The target was an ABC transporter domain-containing protein.

Target sequence: MMLTVRNLTKSYRASEEQLAVLRGVDLALAAGESVALTGESGSGKSTLLHLIAGLDKADSGEVWLDGALVSDLSDSDRAAMRRDRLGLVFQQFNLIPSLQVGDNLAFQARIAGRHDPAWQDELVKRLGLRTLLDRYPEQLSGGQQQRVAIGRALAIKPLVLLADEPTGNLDEATADDVLALARDLVARTGCGFLMVTHSERLAATLDRRVHLSAGRIT

Starting minibinder sequence: MDKDILKELLSMYLYNVDKGMFKSKDKKAVRENLKILYKLKEKTSGFPGYWVYVELMVSALEERLQ

The two are predicted to dock like this:
């Protein structure tokens, strides 16, 4: 298993009450597998994804990445894990407006010391970005911007791509196109792919669906 | 805490990356870049997507000192 989540819990304090968001979640993701995490608004989907990414700390339970326990890492070791091993994609594109597309694509890989020009050229080709490399994010459609964000995340050849509503700002046809490109790329690289989405239609295109309801897998 | 932070935090830092920040072996330059990044990190409150990337830059430079 590339990613294993074991009995993960998370609560937040709201005044005098605790709000239990995750109530013992188990999840597994194989190398090269694509999984859709679905659920109603407020079910804990984004919280779970953020705990897996090390962006927040669980109350209890474990996260294992490539056979290593990562849920007990220090803050600095969690940051290194995100830098070197994880691709992160958000609903908001978070491209850097003052940088050209080519520089955005290379951003994380250069930080990680993992920039591979041949791999970046392959990403450019498969994402259809070659004529856009010298443009700035403001000159791109939303679909093109999200393709750049996906390419940026995959440039390090991560173990897992974690995506939080990655097509939520896109129309349906564009969402289908962007997701198809992402699926093709993760299949070619053996990267695990975990996508949080409200869309059952898009979820049906991934290898497996996992549903989160009231903090539990159902 | 404003929209200018989105542009300046990452564009200024990426510009420094282009100039070799993460390839430099000069520990004095690394420490100076870290001082800037710590300040930028403080200004990322409310922008988790950009906070993540500032944290990656900090992580990379801290490893060069240790």
């Amino acid at each position: 298993m590339m990613l294993t989540v074991r009995n993960l819990t998370k609560s937040y304090r709201a005044s005098e009450e605790q709000l239990a968001v995750l109530r013992g979640v188990d999840l597994a993701l194989a190398a090269g597998e694509s999984v859709a995490l679905t659920g109603e608004s407020g079910s804990g989907k984004s919280t779970l994804l953020h705990l897996i990414a090390g962006l927040d700390k669980a109350d209890s339970g474990e996260v294992w990445l490539d056979g290593a326990l990562v849920s007990d890492l220090s803050d600095s070791d969690r940051a290194a894990m995100r830098r070197d091993r994880l691709g992160l994609v958000f609903q908001q594109f978070n491209l850097i407006p003052s940088l050209q597309v080519g520089d955005n694509l290379a951003f994380q890989a250069r930080i990680a010391g993992r920039h591979d020009p041949a791999w970046q050229d392959e990403l450019v080709k498969r994402l259809g970005l070659r004529t856009l490399l010298d443009r700035y994010p403001e000159q791109l459609s939303g679909g093109q911007q999200q393709r750049v964000a996906i390419g940026r995340a995959l440039a390090i050849k991560p173990l897992v791509l974690l995506a939080d509503e990655p097509t939520g700002n896109l129309d349906e046809a564009t969402a289908d196109d962007v997701l198809a490109l992402a699926r093709d790329l993760v299949a070619r690289t053996g990267c695990g792919f975990l996508m949080v989405t409200h869309s059952e239609r898009l979820a049906a295109t991934l290898d497996r669906r996992v549903h989160l309801s009231a903090g539990r897998i159902t | 805490m404003d929209k200018d932070i989105l542009k300046e935090l990452l564009s200024m830092y990426l510009y420094n990356v282009d100039k070799g920040m993460f390839k430099s072996k000069d520990k004095k330059a690394v420490r100076e870049n870290l001082k800037i990044l710590y300040k930028l990190k403080e200004k990322t409150s409310g922008f988790p997507g950009y906070w993540v990337y500032v944290e990656l830059m900090v992580s990379a430079l801290e490893e060069r000192l240790q």

All structures and effects of sequence changes were inferred from computed predictions, not measured.

The first variant, Y53E/A60D, altered binder helix 3, where Tyr53 lay against the target's Phe107 and hydrogen-bonded to its Arg152, and Ala60 grazed its Arg83 and Ile111. Compared with the starting design, the pair was predicted to reduce affinity greatly, so the start remained the incumbent. The binder could not be placed reliably. Carboxylates may have been costly beside these nonpolar target residues, but neither substitution was tested alone.

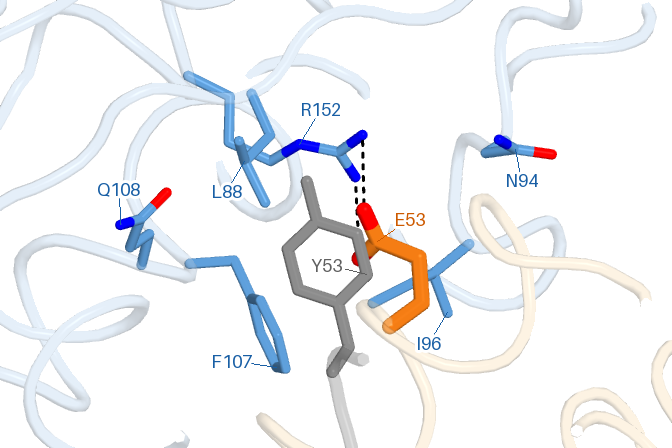
Y53E near target Phe107, Gln108 and Arg152, with the old side chain in gray, the new one in orange and target residues in blue. Only one of the repeated predictions is pictured each time, with dashes for its possible hydrogen bonds; the text follows the consensus of the predictions, so the two can differ.

A60W put a large indole on helix 3, where alanine had only brushed target Arg83 and Ile111. Relative to the incumbent, predicted affinity was neither clearly raised nor lowered, and alanine stayed. Trp60 rested on target Ile111, but the binder shifted, gaining contacts with target His50 and Asn94 while its Met57 left that isoleucine and its Tyr53 left target Phe107. Gains and losses may have cancelled.

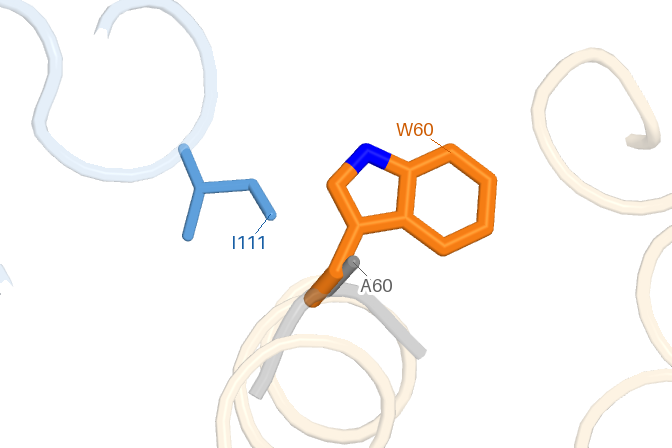
A60W beside target Ile111, with the old binder laid onto the new pose.

S11A/L56Y removed a helix 1 hydroxyl that hydrogen-bonded to target Ser98, and enlarged a helix 3 leucine seated among target Arg82, Arg83, Gln108 and Ile111. This binder was predicted to outbind the incumbent by a wide margin and replaced it. Ala11 had no stable partner, while Tyr56 kept the leucine's neighbours. The pose moved, bringing binder Leu6, Leu10 and Tyr13 against target Pro97, Leu99 and Phe107, respectively. A ring with a polar tip plausibly suited the partly polar pocket, though either substitution could have driven the gain.

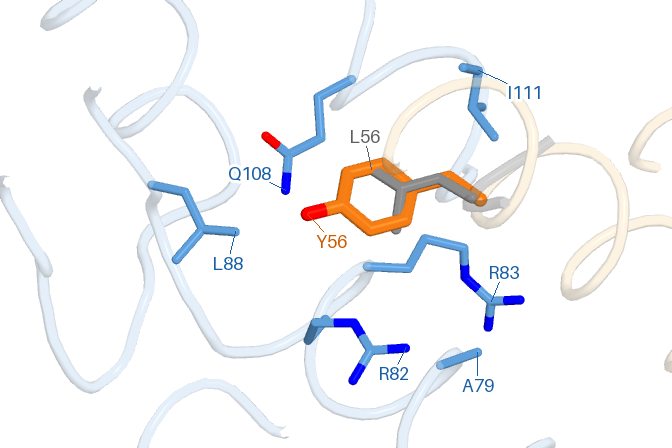
L56Y among target Arg82, Arg83, Gln108 and Ile111.

L6Y/Y13L changed helix 1, where Leu6 touched target Pro97 and Tyr13 covered target Leu99, Phe107 and Ile111. The pair worsened modelled binding sharply and was dropped. Tyr6 added a contact with target Ile96, but Leu13 fell short of target Leu99, and binder Tyr50 lost its hydrogen bond to the backbone of target Leu95. Poorer coverage of the hydrophobic patch was one possible cause, and the added bulk of Tyr6 another.

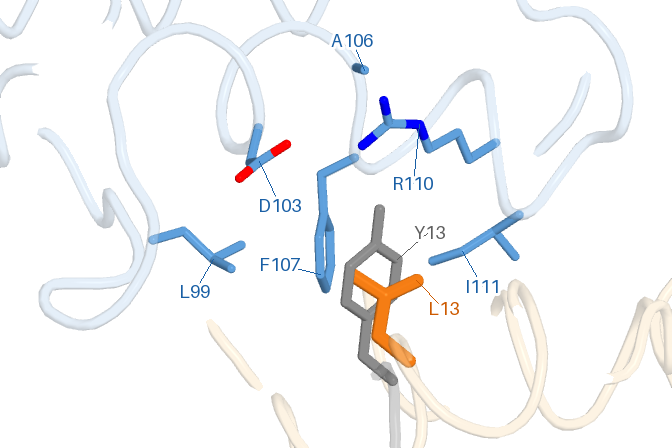
Y13L near target Leu99, Phe107 and Ile111.

Y53M replaced the helix 3 tyrosine that sat against target Phe107 and Gln108 and hydrogen-bonded to target Arg152. With the incumbent as reference, computed affinity increased greatly, and the substitution was carried forward. Met53 nestled against target Asn94, Ile96 and Phe107, while binder Leu9 and Val52 reached target Ile96 and Leu88, respectively. A slimmer, more flexible side chain probably fitted here better than the ring, even at the price of a hydrogen bond.

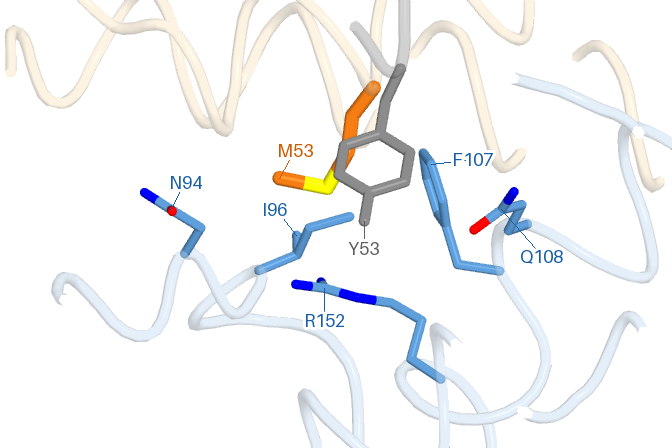
Y53M among target Asn94, Ile96, Phe107 and Arg152.

F22Y/Y50R changed a loop phenylalanine resting on target Ile111 and a helix 3 tyrosine that leaned on target Asn94 and hydrogen-bonded to the backbone of target Leu95. Relative to the incumbent, the variant was expected to bind worse and was set aside. Tyr22 kept the loop's contact, whereas Arg50 only skimmed target Gln92 and Asn94. Lost ring packing at binder position 50 seemed the likelier cause, although it was not isolated.

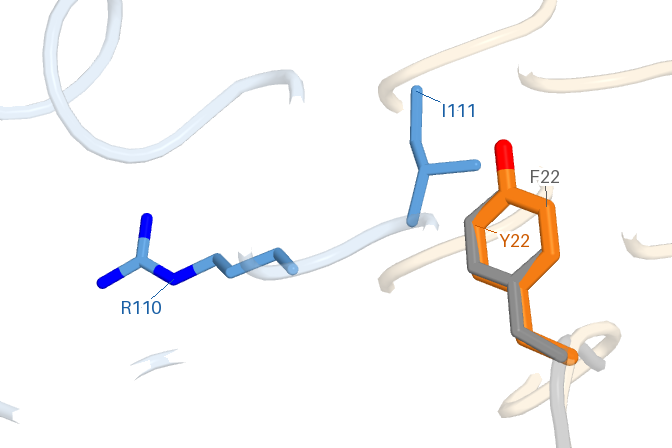
F22Y beside target Arg110 and Ile111.

E55D shortened a helix 3 glutamate that touched target Ala79 and formed a salt bridge with target Arg82. The substitution was predicted to roughly preserve affinity, and the incumbent kept Glu55. Asp55 gave up the alanine contact but held the salt bridge, suggesting that charge mattered more here than length.

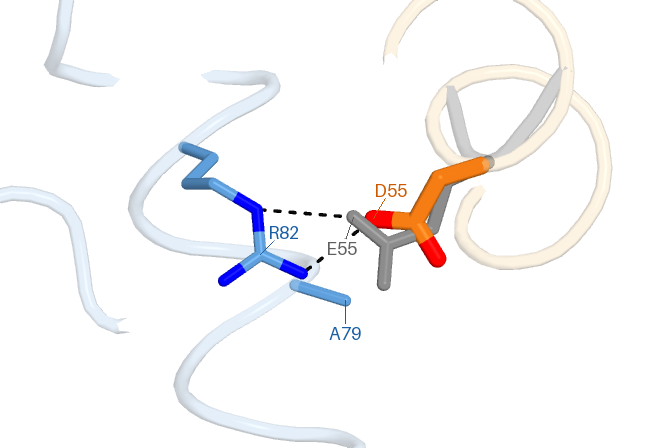
E55D beside target Ala79 and Arg82.

Y13I/Y56E replaced helix 1 Tyr13, which spanned target Leu99, Phe107 and Ile111, and helix 3 Tyr56, which met target Arg82, Arg83, Gln108 and Ile111. In the prediction, this binder fell far short of the incumbent and was discarded. Ile13 touched target Ile96 and Phe107, and Glu56 retained only target Arg83 and Gln108. The nearby arginines might have seemed inviting for an acid, but any attraction apparently failed to make up for the loss of both rings.

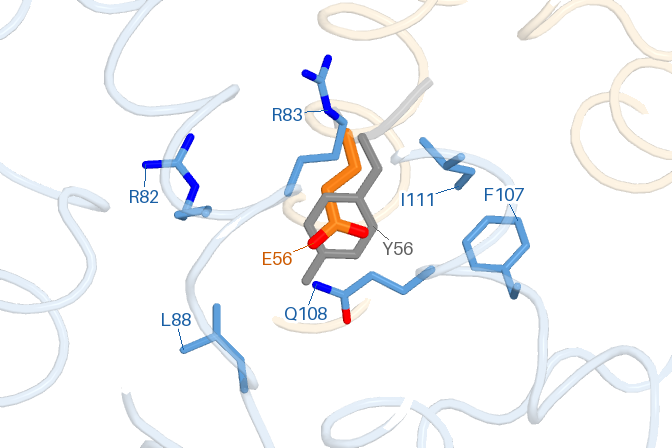
Y56E among target Arg82, Arg83, Gln108 and Ile111.

Y13D/Y50T exchanged the helix 1 tyrosine on the target's Leu99, Phe107 and Ile111 patch, along with the helix 3 tyrosine at its Asn94 and Leu95. The pair weakened predicted binding severely and was not kept. Thr50 hydrogen-bonded to target Asn94, but Asp13 found no lasting contact, and in the shifted pose binder Leu9 and Leu10 lost packing as well. A charge facing the nonpolar patch may have loosened helix 1, though the threonine's share was unknown.

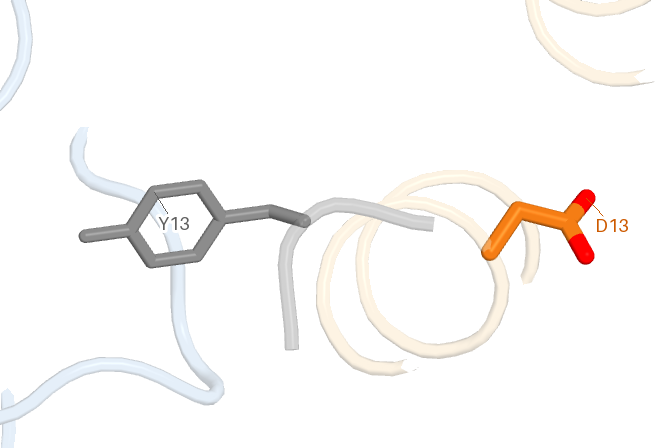
Y13D, with the old binder laid onto the new pose and no target residue near enough to draw.

L6F/M53I altered helix 1 Leu6, which touched target Pro97, and helix 3 Met53, which lay against target Asn94, Ile96 and Phe107. Modelled affinity decreased steeply, and the incumbent stood. Both new residues kept those partners, with Phe6 adding a backbone hydrogen bond to target Ser98 and Ile53 reaching target Arg152, while binder Leu10 left target Ile96. These contacts did not explain so large a drop. Isoleucine's branching next to the backbone or phenylalanine's bulk might have strained the fit.

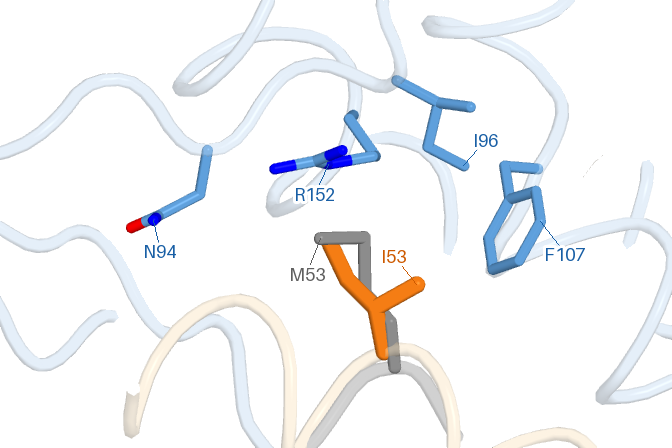
M53I among target Asn94, Ile96, Phe107 and Arg152.

L14Y/E55K enlarged a helix 1 leucine that scarcely reached target Leu99 and reversed the charge of the helix 3 glutamate paired with target Arg82. The variant was predicted to bind far worse than the incumbent and was rejected. Tyr14 settled onto target Leu99, but Lys55 placed a positive charge beside the arginine. Trading a salt bridge for repulsion was the likely cause, consistent with the tolerance for aspartate, although Tyr14 could have contributed.

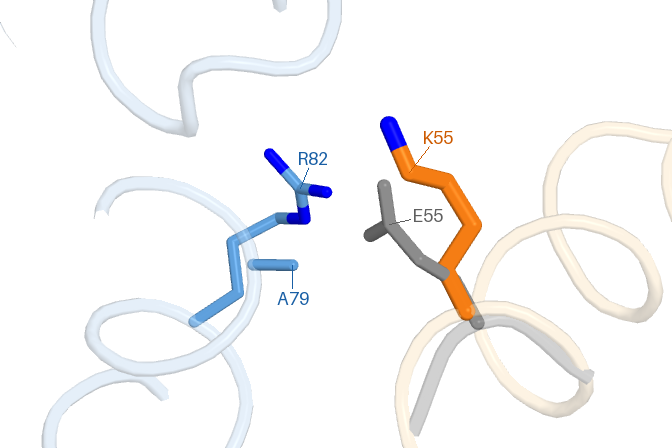
E55K beside target Ala79 and Arg82.

M53Q/E55D, both on helix 3, put an amide where methionine touched target Asn94, Ile96 and Phe107, and shortened the acid facing target Arg82. The pair was predicted to leave affinity about level with the incumbent's and was not adopted. Asp55 kept the salt bridge. Gln53 stayed against target Phe107 and hydrogen-bonded to the target's Arg152 and Asn94 backbone, so polar bonds may have compensated for reduced nonpolar packing.

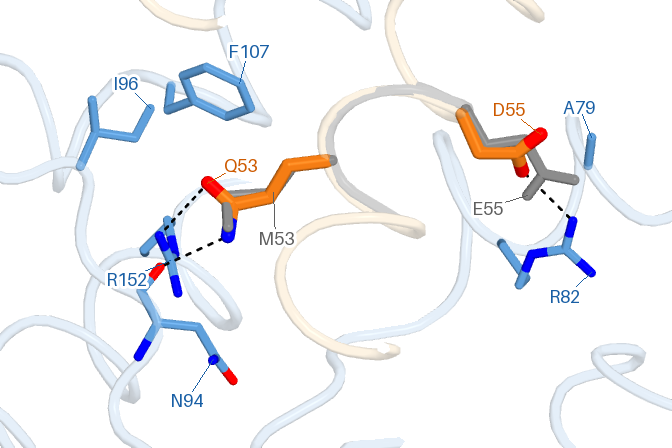
M53Q/E55D with target Arg82, Asn94, Phe107 and Arg152.

Y50L/M57D changed helix 3 at Tyr50, which engaged target Asn94 and Leu95, and at Met57, which rested on target Ile111. Relative to the incumbent, computed affinity was greatly lowered, and neither substitution was retained. No trustworthy pose emerged from which to read contacts. Aspartate is costly to bury and is a poor helix former, so it may have been responsible, as may the loss of the Tyr50 ring.

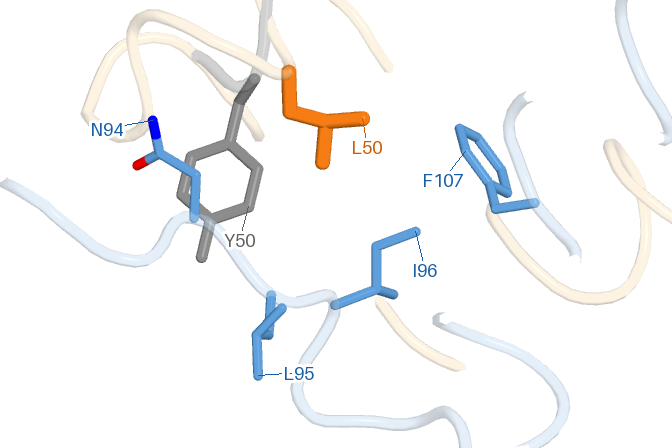
Y50L near target Asn94, Leu95, Ile96 and Phe107.

S59E replaced a small helix 3 residue that touched target Ala79 and hydrogen-bonded to target Arg83. This binder was predicted to underperform the incumbent, so serine stayed. Glu59 lay against target Ser76, Ala79 and Ala80 and hydrogen-bonded to that serine instead of the arginine, while binder Glu63 came near the like-charged target Asp84. The longer side chain probably could not reproduce the close fit with target Arg83, despite its complementary charge.

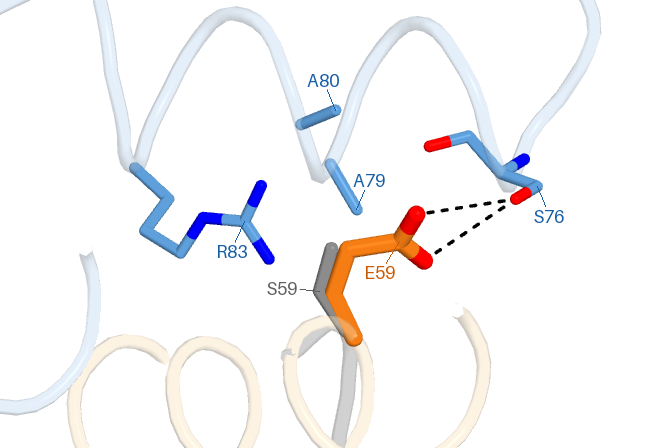
S59E among target Ser76, Ala79, Ala80 and Arg83.

Y13L/Y56D removed the helix 1 ring lying over target Leu99, Phe107 and Ile111 and the helix 3 ring lodged among target Arg82, Arg83, Gln108 and Ile111. The combination greatly worsened predicted binding and went no further. Leu13 missed target Leu99, Asp56 lost target Arg82 and Gln108, and binder Leu9 came off target Ile96 and Phe107. Smaller side chains presumably left these surfaces underfilled, though the two effects could not be separated.

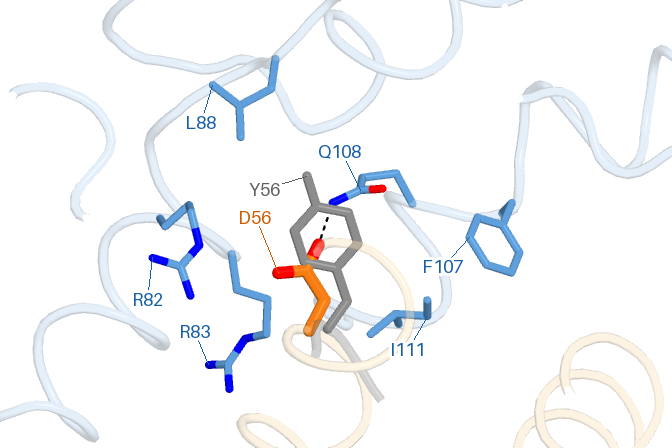
Y56D among target Arg82, Arg83, Gln108 and Ile111.

Y50F/M53L, on helix 3, removed the hydroxyl bonded to the backbone of target Leu95 and swapped the methionine lying on target Asn94, Ile96 and Phe107. Predicted affinity was approximately maintained, leaving the incumbent in place. Phe50 still leaned on target Asn94, and Leu53 met target Ile96, Phe107 and Arg152. This suggested that the ring at binder position 50 mattered more than its hydroxyl, and that leucine could stand in for methionine.

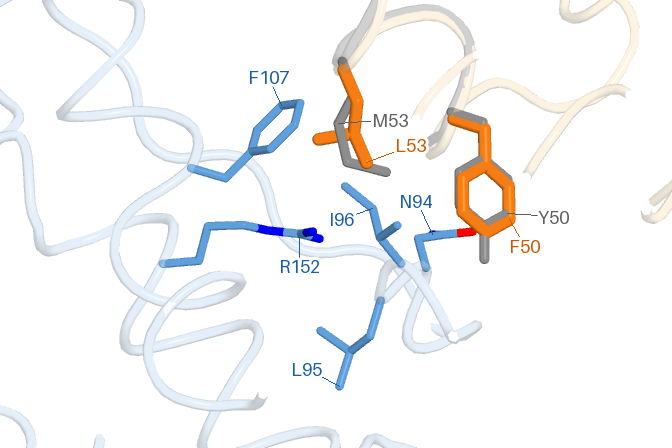
Y50F/M53L with target Asn94, Leu95, Ile96, Phe107 and Arg152.

L10G/F47N removed a helix 1 side chain touching target Ile96, Ser98 and Leu99, and replaced a loop phenylalanine that had no consistent target partner. The variant was predicted to bind better and became the incumbent. Gly10 made only glancing contact, but Asn47 hydrogen-bonded to target Gln92 and Asn94. Binder Leu14, Tyr50 and Met53 also gained packing against target Leu99, Leu95 and Arg152, respectively. The new polar bonds may have supplied the gain, or glycine may have let its neighbours settle closer; neither was tested alone.

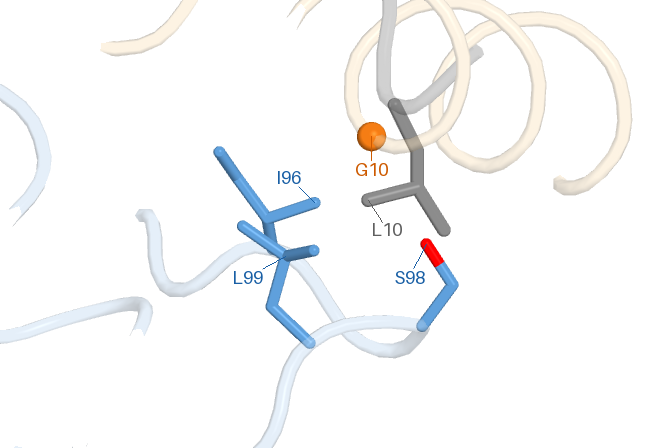
L10G beside target Ile96, Ser98 and Leu99.

The best design overall carried L10G/S11A/F47N/Y53M/L56Y. Its interface was modelled with confidence, and it was predicted to bind far better than the start.

Final sequence: MDKDILKELGAMYLYNVDKGMFKSKDKKAVRENLKILYKLKEKTSGNPGYWVMVEYMVSALEERLQ

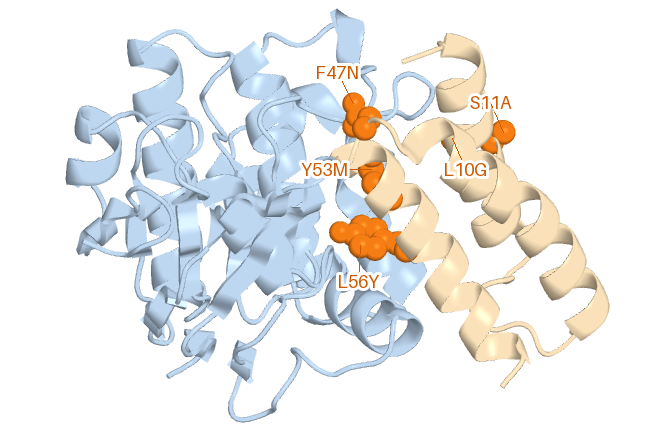
The whole final complex, with the target in pale blue, the binder in pale orange and side chains that differ from the start as orange spheres.

The predictions favored a binder that covered the target's Ile96, Leu99, Phe107 and Ile111 with uncharged side chains from helices 1 and 3. The clearest evidence was at binder position 53, where methionine far surpassed tyrosine, and leucine or glutamine served about as well as methionine in paired substitutions. Tyrosines at binder positions 13 and 56 and an aromatic ring at 50 were also favored, although that evidence came entirely from pairs. Around this core, the preferred binder had an acid at 55 for target Arg82, a small serine at 59 for target Arg83 and, together with Gly10, an asparagine at 47 for target Gln92 and Asn94.

The predictions disfavored glutamate at binder position 59. With the caveat that each came alongside another substitution, they also argued against acids at 13, 53, 56, 57 or 60, positive charges at 50 or 55, aliphatic replacements for Tyr13, aromatics at 6 and isoleucine at 53.